# Replacing side chains on a minibinder for a Nocardioides response regulator

Target sequence: MPTVLIVEDEPDLAQVMALAIGRAGFDVLTVDTGADARATVSRSAVDVVVMDRGLPDMDGLEATASLREDGFLGAVVVTSGHAGPEHVAACLGAGADEVLGKPFGLADLVDRVRSSTQPATVAEAG

Starting binder sequence: GSYRLRITRGGKTTDREFDDGEEFIDFLFRTFPNPRVDYEDNVLTFTSDDPDDPVTMEFTLKNEPQ

Modelled complex:
Amino acid sequence: MPTVLIVEDEPDLAQVMALAIGRAGFDVLTVDTGADARATVSRSAVDVVVMDRGLPDMDGLEATASLREDGFLGAVVVTSGHAGPEHVAACLGAGADEVLGKPFGLADLVDRVRSSTQPATVAEAG
Amino acid sequence: GSYRLRITRGGKTTDREFDDGEEFIDFLFRTFPNPRVDYEDNVLTFTSDDPDDPVTMEFTLKNEPQ
């Protein structure tokens, strides 16, 4: 099963996201800092990172850029209190693949995670 | 229970509690197809993504039972 790393410092939100993503059949890891996100990606096979911008040690965009500098090629979905065009552009510029604005739909989060791990040929099987 | 919700619907407030995370998350998705999650002022909330059925839930996670 694909592995999703949740990077979120609020434990209630992290647990709820982990439950939602786990319910969809993914393996889930959770950390609460950007530094721990980098460490986890370096030692574990992570396919998707869900990255909160408001981390206690750094901006999640800095963490995202660091993952890309370290060679992480998986998907990064950023969650942010703002998702206007300039904020989205900043996230994409840091190496994120998608941005979800808060408040976000839990089903939308799961769908973004699922689509980032699915082969393109799934549509033909439909 | 480990997972608690304070649910406000139609001006009424009720409490639900779940011992199992799987039961909790299944209830949430059964109540809302797409629960909209937010965290403000140290309160985690879920709201419906349906303006015709406005539901708000305030969430609390207690220590897991051993």
């Amino acid at each position: 099963m694909p592995t999703v790393l949740i990077v979120e410092d609020e434990p209630d939100l992290a647990q709820v996201m982990a439950l939602a993503i786990g319910r969809a059949g993914f393996d889930v890891l959770t950390v609460d800092t950007g530094a721990d996100a980098r460490a986890t990606v370096s030692r574990s096979a992570v396919d998707v990172v869900v990255m909160d911008r408001g981390l206690p040690d750094m901006d999640g965009l800095e963490a995202t850029a660091s993952l890309r500098e370290d060679g992480f090629l998986g998907a990064v979905v950023v969650t942010s209190g703002h998702a206007g065009p300039e904020h989205v552009a900043a996230c994409l510029g840091a190496g994120a693949d998608e941005v979800l604005g808060k408040p976000f739909g839990l089903a939308d989060l799961v769908d973004r995670v699922r689509s980032s791990t699915q082969p393109a040929t799934v549509a033909e099987a439909g | 229970g480990s997972y608690r919700l304070r649910i406000t619907r139609g001006g009424k407030t009720t409490d639900r509690e779940f011992d199992d995370g799987e039961e909790f998350i299944d209830f949430l998705f059964r109540t809302f197809p797409n629960p909209r999650v937010d965290y403000e002022d140290n309160v985690l909330t879920f709201t419906s993504d349906d303006p015709d059925d406005p539901v708000t839930m305030e969430f609390t996670l207690k220590n897991e039972p051993q």

The target is a response regulator transcription factor from Nocardioides, or possibly one domain of it. The site combines a mostly helical stretch, E10 to R23, with a loop and the start of another helix, K102 to D108. The target's L13, V16, L19, A20, F104 and L106 offer hydrophobic surface among charged and polar neighbours.

The 66-residue binder meets this site with a helix, several strands and a loop. Every structure and outcome here comes from computation, and nothing has been measured. Replacements are always in the binder, and each variant is built from and compared with the best design so far.

## L44→V, T60→K and L61→I

What's the verdict on these replacements?

Result: Favourable, as predicted binding improves.

On strand 5, K60 gains a salt bridge to target D12, and I61 packs against D12 as well as target Q15. On strand 4, the shorter V44 gives up target V16. Closer engagement of the aspartate may explain the gain, though no replacement is tested alone. All three carry forward.

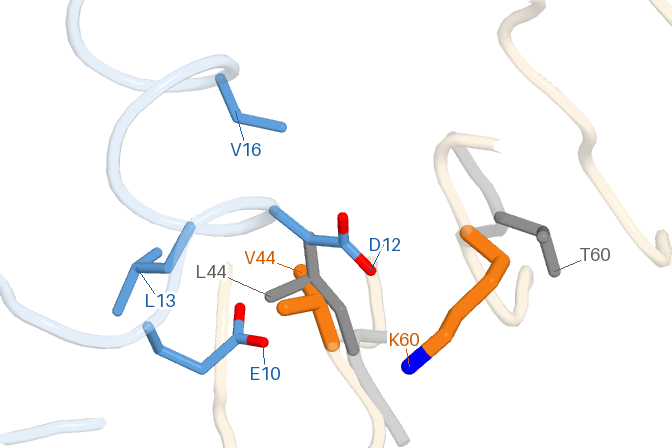
L44→V and T60→K near target D12, L13 and V16, with old side chains gray, new ones orange and target residues blue. Throughout, dashed lines are the polar contacts of just the one model drawn; the text follows the consensus of the predictions, so the two can differ.

## L28→F, Y39→W and F59→Y

True or false: these replacements would cost the binder some binding.

Result: True, and the predicted loss is large.

On the helix, F28 rests against target L106, which leucine only grazes. W39 keeps target E10, and Y59 keeps target D12 and V16. The contacts don't explain the loss, although three larger side chains could cause crowding.

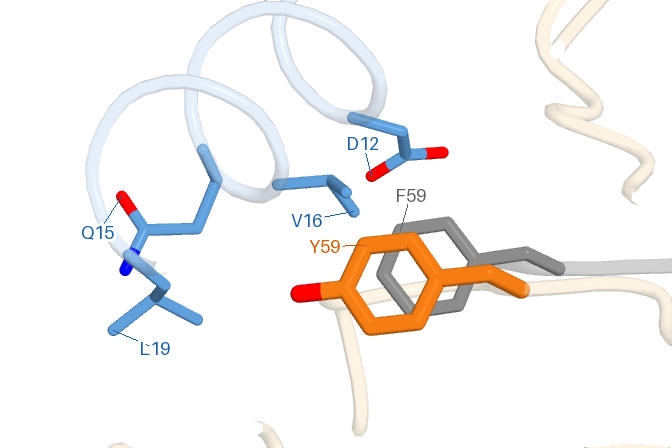
F59→Y beside target D12, Q15, V16 and L19.

## F24→Y, I25→V and D26→E

Could you help me understand how these helix replacements affect recognition of the target?

Result: Predicted recognition suffers badly.

Y24 keeps target L19 but loses V16, while V25 retains its partners and E26 preserves the salt bridge to target R23. A hydroxyl may sit poorly on this hydrophobic patch, but the other two changes could also contribute.

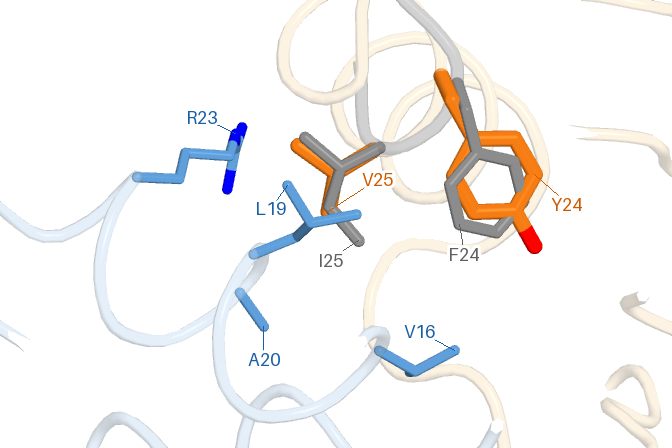
I25→V and F24→Y with target V16, L19, A20 and R23.

## D38→M, F46→I and I61→L

How would this trio change the interaction with the target?

Result: It likely wouldn't, according to the prediction.

On strand 4, I46 falls short of target V16 and L106, both of which phenylalanine reaches. M38 stays against target P103, while L61 keeps target Q15 and makes a backbone hydrogen bond to D12. Binder V37 also picks up target L13, so gains may offset losses. The variant is not kept.

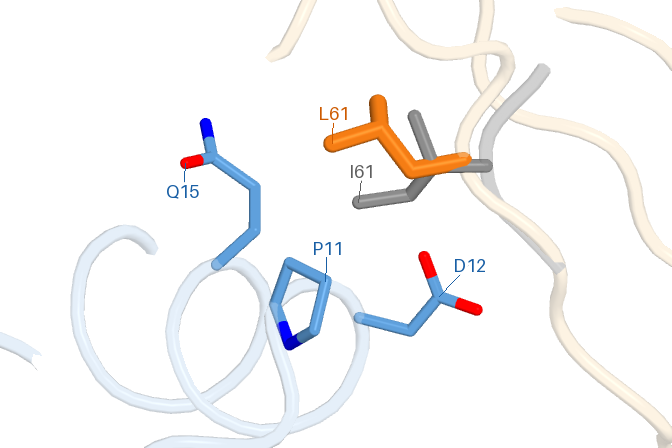
I61→L beside target P11, D12 and Q15.

## Y3→E, N34→H and D38→M

Does this variant weaken or strengthen the association?

Result: It is predicted to weaken it.

The binder's loop residue N34 hydrogen-bonds to the backbone of target L106, A107 and D108, and to the D108 side chain. A small amide suits the exposed backbone at the start of a helix, and H34 only brushes A107. On strand 1, E3 keeps a hydrogen bond to target Q15 but loses the ring's packing against Q15 and L19. Either loss could matter.

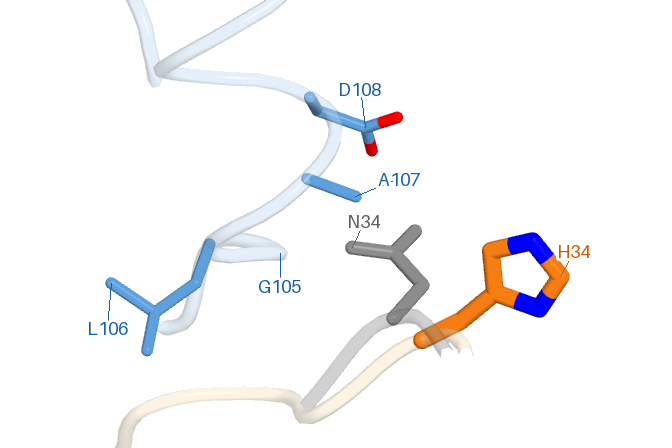
N34→H with target G105, L106, A107 and D108.

## I25→L, V37→A and Y39→F

What's the verdict on this combination?

Result: Unfavourable, with weaker predicted binding.

L25 loses target A20, and nearby binder F29 loses target A20 and R23, although binder E22 gains a salt bridge to that arginine. On strand 3, A37 and F39 keep their partners. The binder's helix may be seated less snugly.

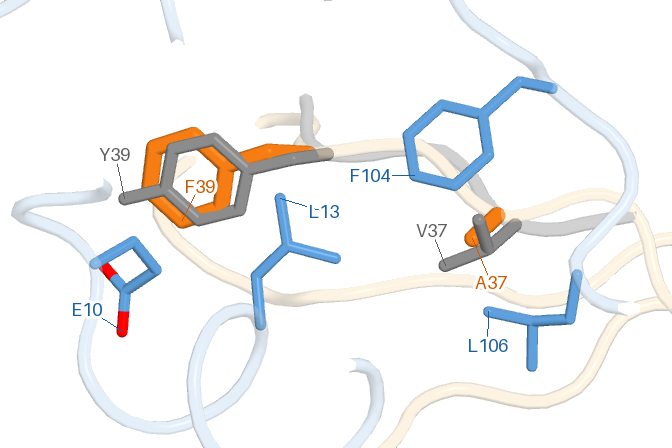
V37→A and Y39→F near target E10, L13, F104 and L106.

## R36→H, Y39→F and T45→V

True or false: this set would sacrifice some binding.

Result: False, as binding is predicted to hold about level.

On strand 3, H36 trades arginine's hydrogen bond to the target P103 backbone for packing along P103, F104 and G105. F39 still meets target E10, and position 45 has no lasting contact either way. The exchange looks roughly even and is not carried forward.

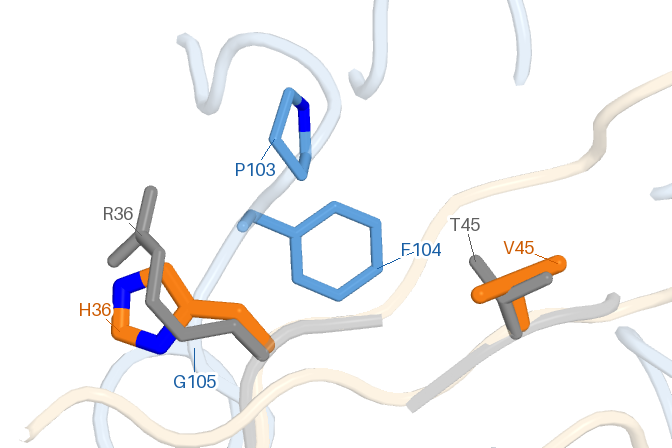
R36→H and T45→V, shown with target P103, F104 and G105.

## F29→Y, D38→N and Y39→H

What do these replacements do to recognition of the target?

Result: Recognition is expected to suffer.

From the binder's helix, F29 spans both halves of the site, touching target A20, R23, L106 and A107. Y29 retains only R23. Since N38 and H39 keep their partners, a plausible cause is the added hydroxyl disturbing the ring's hydrophobic seat.

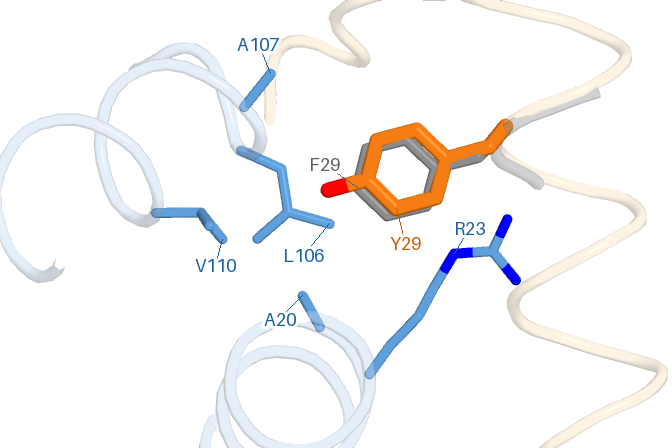
F29→Y among target A20, R23, L106 and A107.

## F24→A, F29→V and F59→V

How would these replacements alter the interaction?

Result: They would weaken it sharply, by prediction.

A24 no longer reaches target V16 or L19, V29 merely grazes target R23, and V59 hardly meets target D12 and V16. Small side chains apparently cannot cover the surface these rings do, though each ring's share of the loss is unknown.

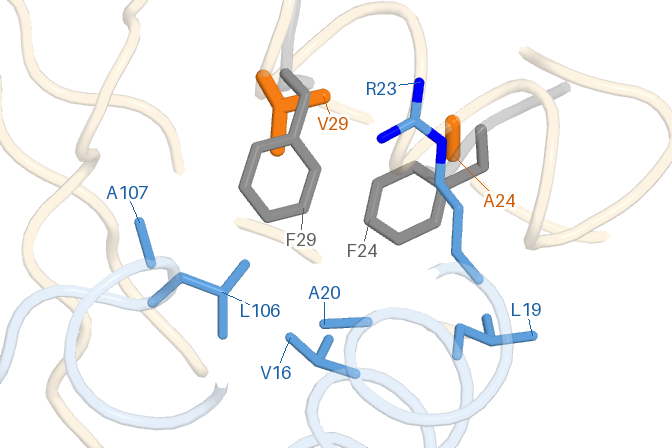
F29→V and F24→A with target V16, L19, R23 and L106.

## I25→Q, N34→W and F59→R

Does this combination weaken or strengthen the association?

Result: It greatly weakens the predicted association.

The model finds no reliable placement for the binder, so new contacts can't be read. Polar side chains replace I25 and F59, which cover target V16, L19 and A20 between them, and a bulky ring replaces N34's hydrogen-bonding amide. Any of these could be responsible.

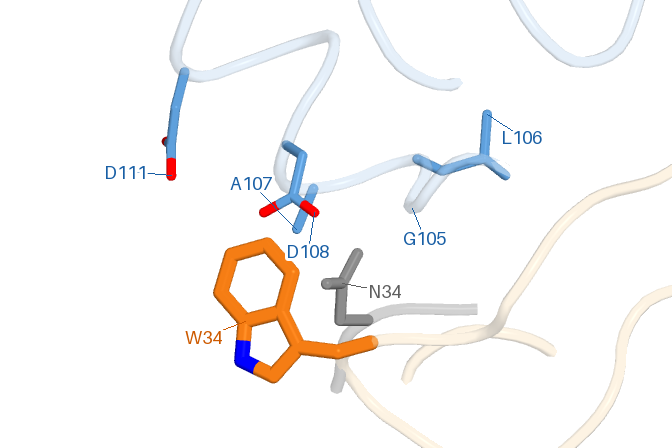
N34→W, laid onto the earlier design's pose, near target G105, L106, A107 and D108.

## N34→H, P35→Y and F59→R

What's the verdict on this variant?

Result: Very unfavourable, with far weaker predicted binding.

Again the arrangement of the complex is uncertain. In the best design so far, P35 lies against target L106 and shares a backbone hydrogen bond with it. Changing it alongside N34 may disrupt the loop, while R59 puts a charge where a ring covers target V16.

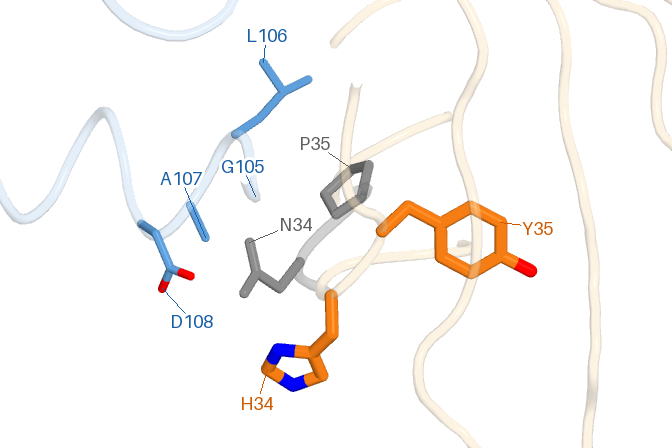
N34→H and P35→Y with target G105, L106, A107 and D108.

## N34→H, V37→A and Y39→F

True or false: these changes would cost some binding to the target.

Result: True, predicted binding drops.

H34 keeps none of asparagine's contacts with target G105 to D108. A37 holds its backbone hydrogen bond to target F104 but stops packing against that residue, and F39 stays on target E10. The lost loop bonds and the smaller side chain at 37 are both plausible causes.

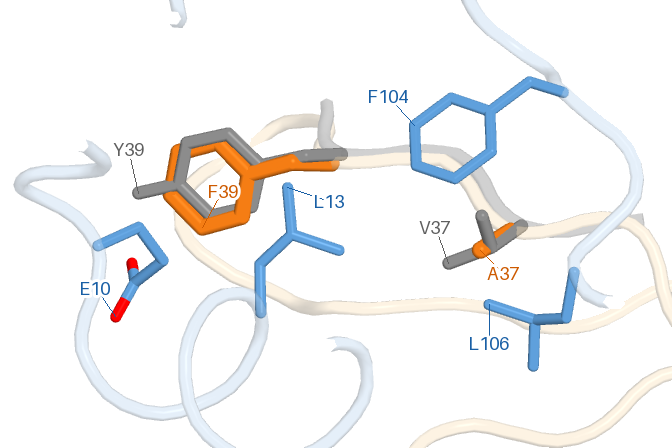
V37→A and Y39→F beside target E10, L13, F104 and L106.

## P35→S, D38→W and Y39→N

Could you explain the effect of this set on target recognition?

Result: Predicted recognition looks essentially the same.

S35 keeps the backbone bond to target L106 but loses proline's packing, and binder N34 sheds two hydrogen bonds. In possible compensation, N39 adds a contact with target L13 and a hydrogen bond to target K102. W38 remains on target P103. The variant is set aside.

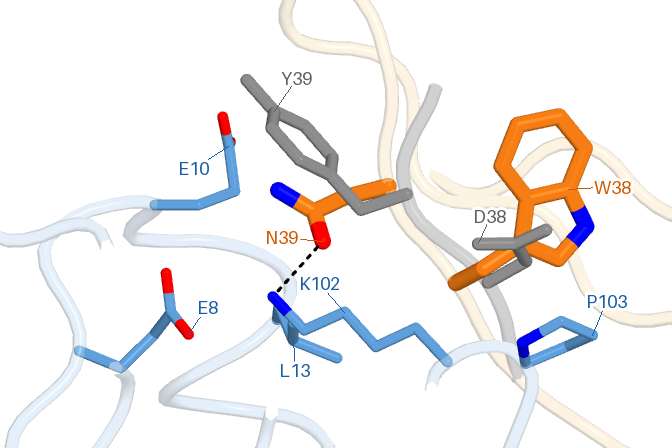
Y39→N and D38→W near target E10, L13, K102 and P103.

## T13→I, F32→I and R36→H

How would these three change the interaction?

Result: They are predicted to strengthen it.

H36 again swaps a hydrogen bond for packing along target P103, F104 and G105, and binder V37 gains target L13. Binder positions 13, on strand 2, and 32, in a loop, make no persistent target contact before or after. Because R36→H also appears in a neutral variant, the contacts alone don't explain the gain, and the isoleucines may act through the binder's own fold. All three carry forward.

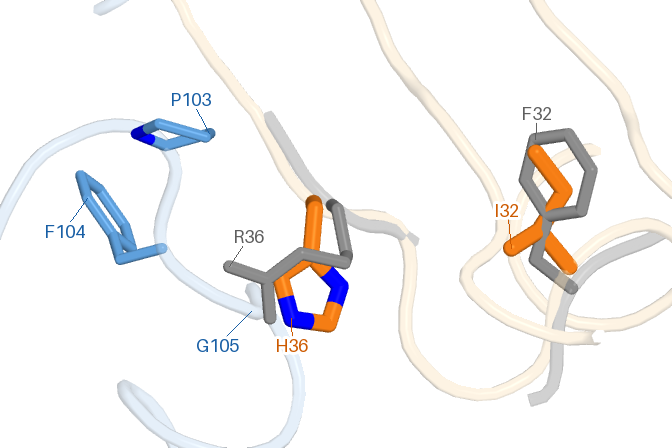
R36→H and F32→I, shown with target P103, F104 and G105.

## Y39→F, N63→W and E64→P

Does this variant weaken or strengthen the association with the target?

Result: It strengthens the modelled association.

Where N63 has no stable contact, W63 reaches from its loop to lie against target P11 and Q15 and hydrogen-bond to D12. Tryptophan suits this mixed surface, offering a broad ring and an NH donor. F39 keeps target E10, and P64 stays off the interface. The added contacts are the likeliest explanation, though W63 is not tested alone. All three are kept.

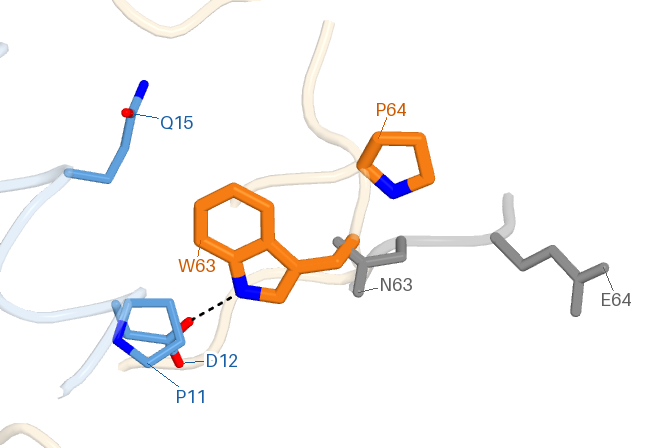
N63→W and E64→P with target P11, D12 and Q15.

## L28→P, V44→M and K60→Q

What's the verdict on these three?

Result: Unfavourable, with a steep fall in predicted binding.

No dependable binding geometry emerges. L28 only skims target L106, but proline there could break the binder's helix. M44 might also crowd target D12 and L13. K60 makes only marginal contact with D12 by this stage, so it has little direct contact to lose.

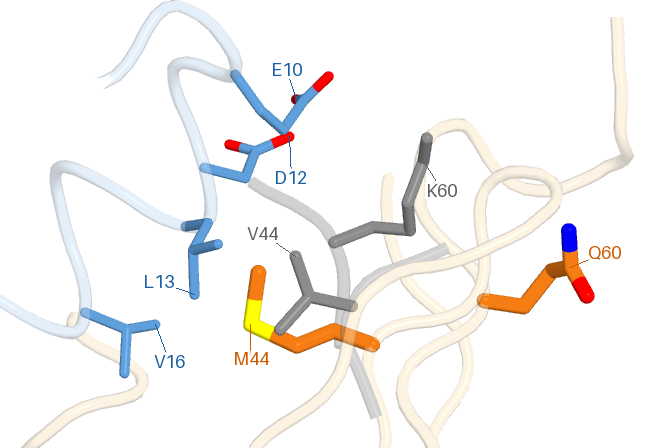
V44→M and K60→Q near target E10, D12, L13 and V16.

## V37→I, F59→R and I61→R

True or false: these replacements would give up some binding.

Result: True, much of the predicted binding is lost.

I37 adds target V16, both arginines form salt bridges with target D12, and R61 also pairs with target E10. However, position 59 leaves V16, and binder W63 loses all its target contacts. Exposed salt bridges may be poor payment for lost aromatic packing.

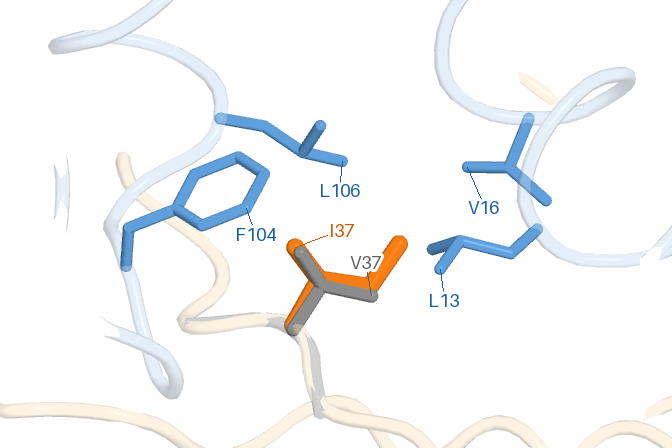
V37→I among target L13, V16, F104 and L106.

## F24→V, L28→F and P35→F

What effect does this set have on how well the binder recognises the target?

Result: Recognition is predicted to suffer severely.

The binder cannot be placed with confidence, so any explanation is tentative. V24 removes the ring covering target V16 and L19, while F28 and F35 both add bulk near target L106. The variant is not kept.

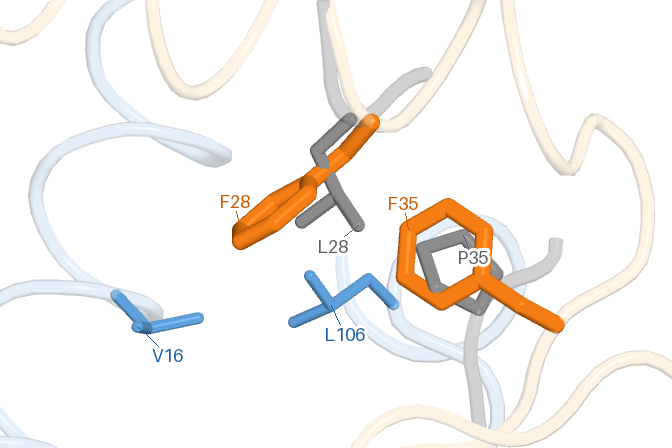
P35→F and L28→F with target V16 and L106.

## The resulting design and what the target wants

The best design overall: GSYRLRITRGGKITDREFDDGEEFIDFLFRTIPNPHVDFEDNVVTFTSDDPDDPVTMEFKIKWPPQ

It carries T13→I, F32→I, R36→H, Y39→F, L44→V, T60→K, L61→I, N63→W and E64→P. Its predicted binding is far better than the starting design's, and its interface is modelled with confidence.

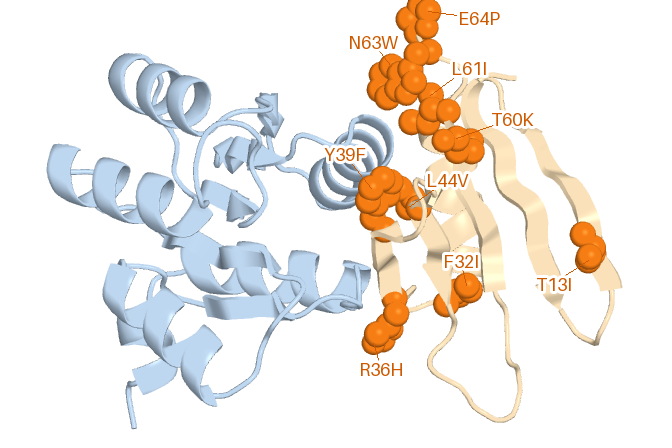
The whole final complex, with the target pale blue, the binder pale orange and side chains that differ from the start as orange spheres.

Since replacements come in groups, preferences at single positions are inferences. The predictions favour phenylalanine at binder positions 24, 29 and 59, together with I25, to cover target V16, L19, A20 and L106. Beside that patch, an acidic residue at binder position 26 pairs with target R23.

Along target P103 to D108, they favour the small amide of binder N34, backbone hydrogen bonds from positions 35 and 37, and valine at 37, with histidine fitting at 36. Around target P11 to Q15, they favour the binder's branched V44 and I61 and a tryptophan at 63. Binder positions 38, 39 and 46 appear more tolerant.

The predictions argue against shrinking the three central phenylalanines or adding hydroxyls to them. They also disfavour arginine at 59, aromatic rings at 34 or 35, alanine at 37, and proline or phenylalanine at 28.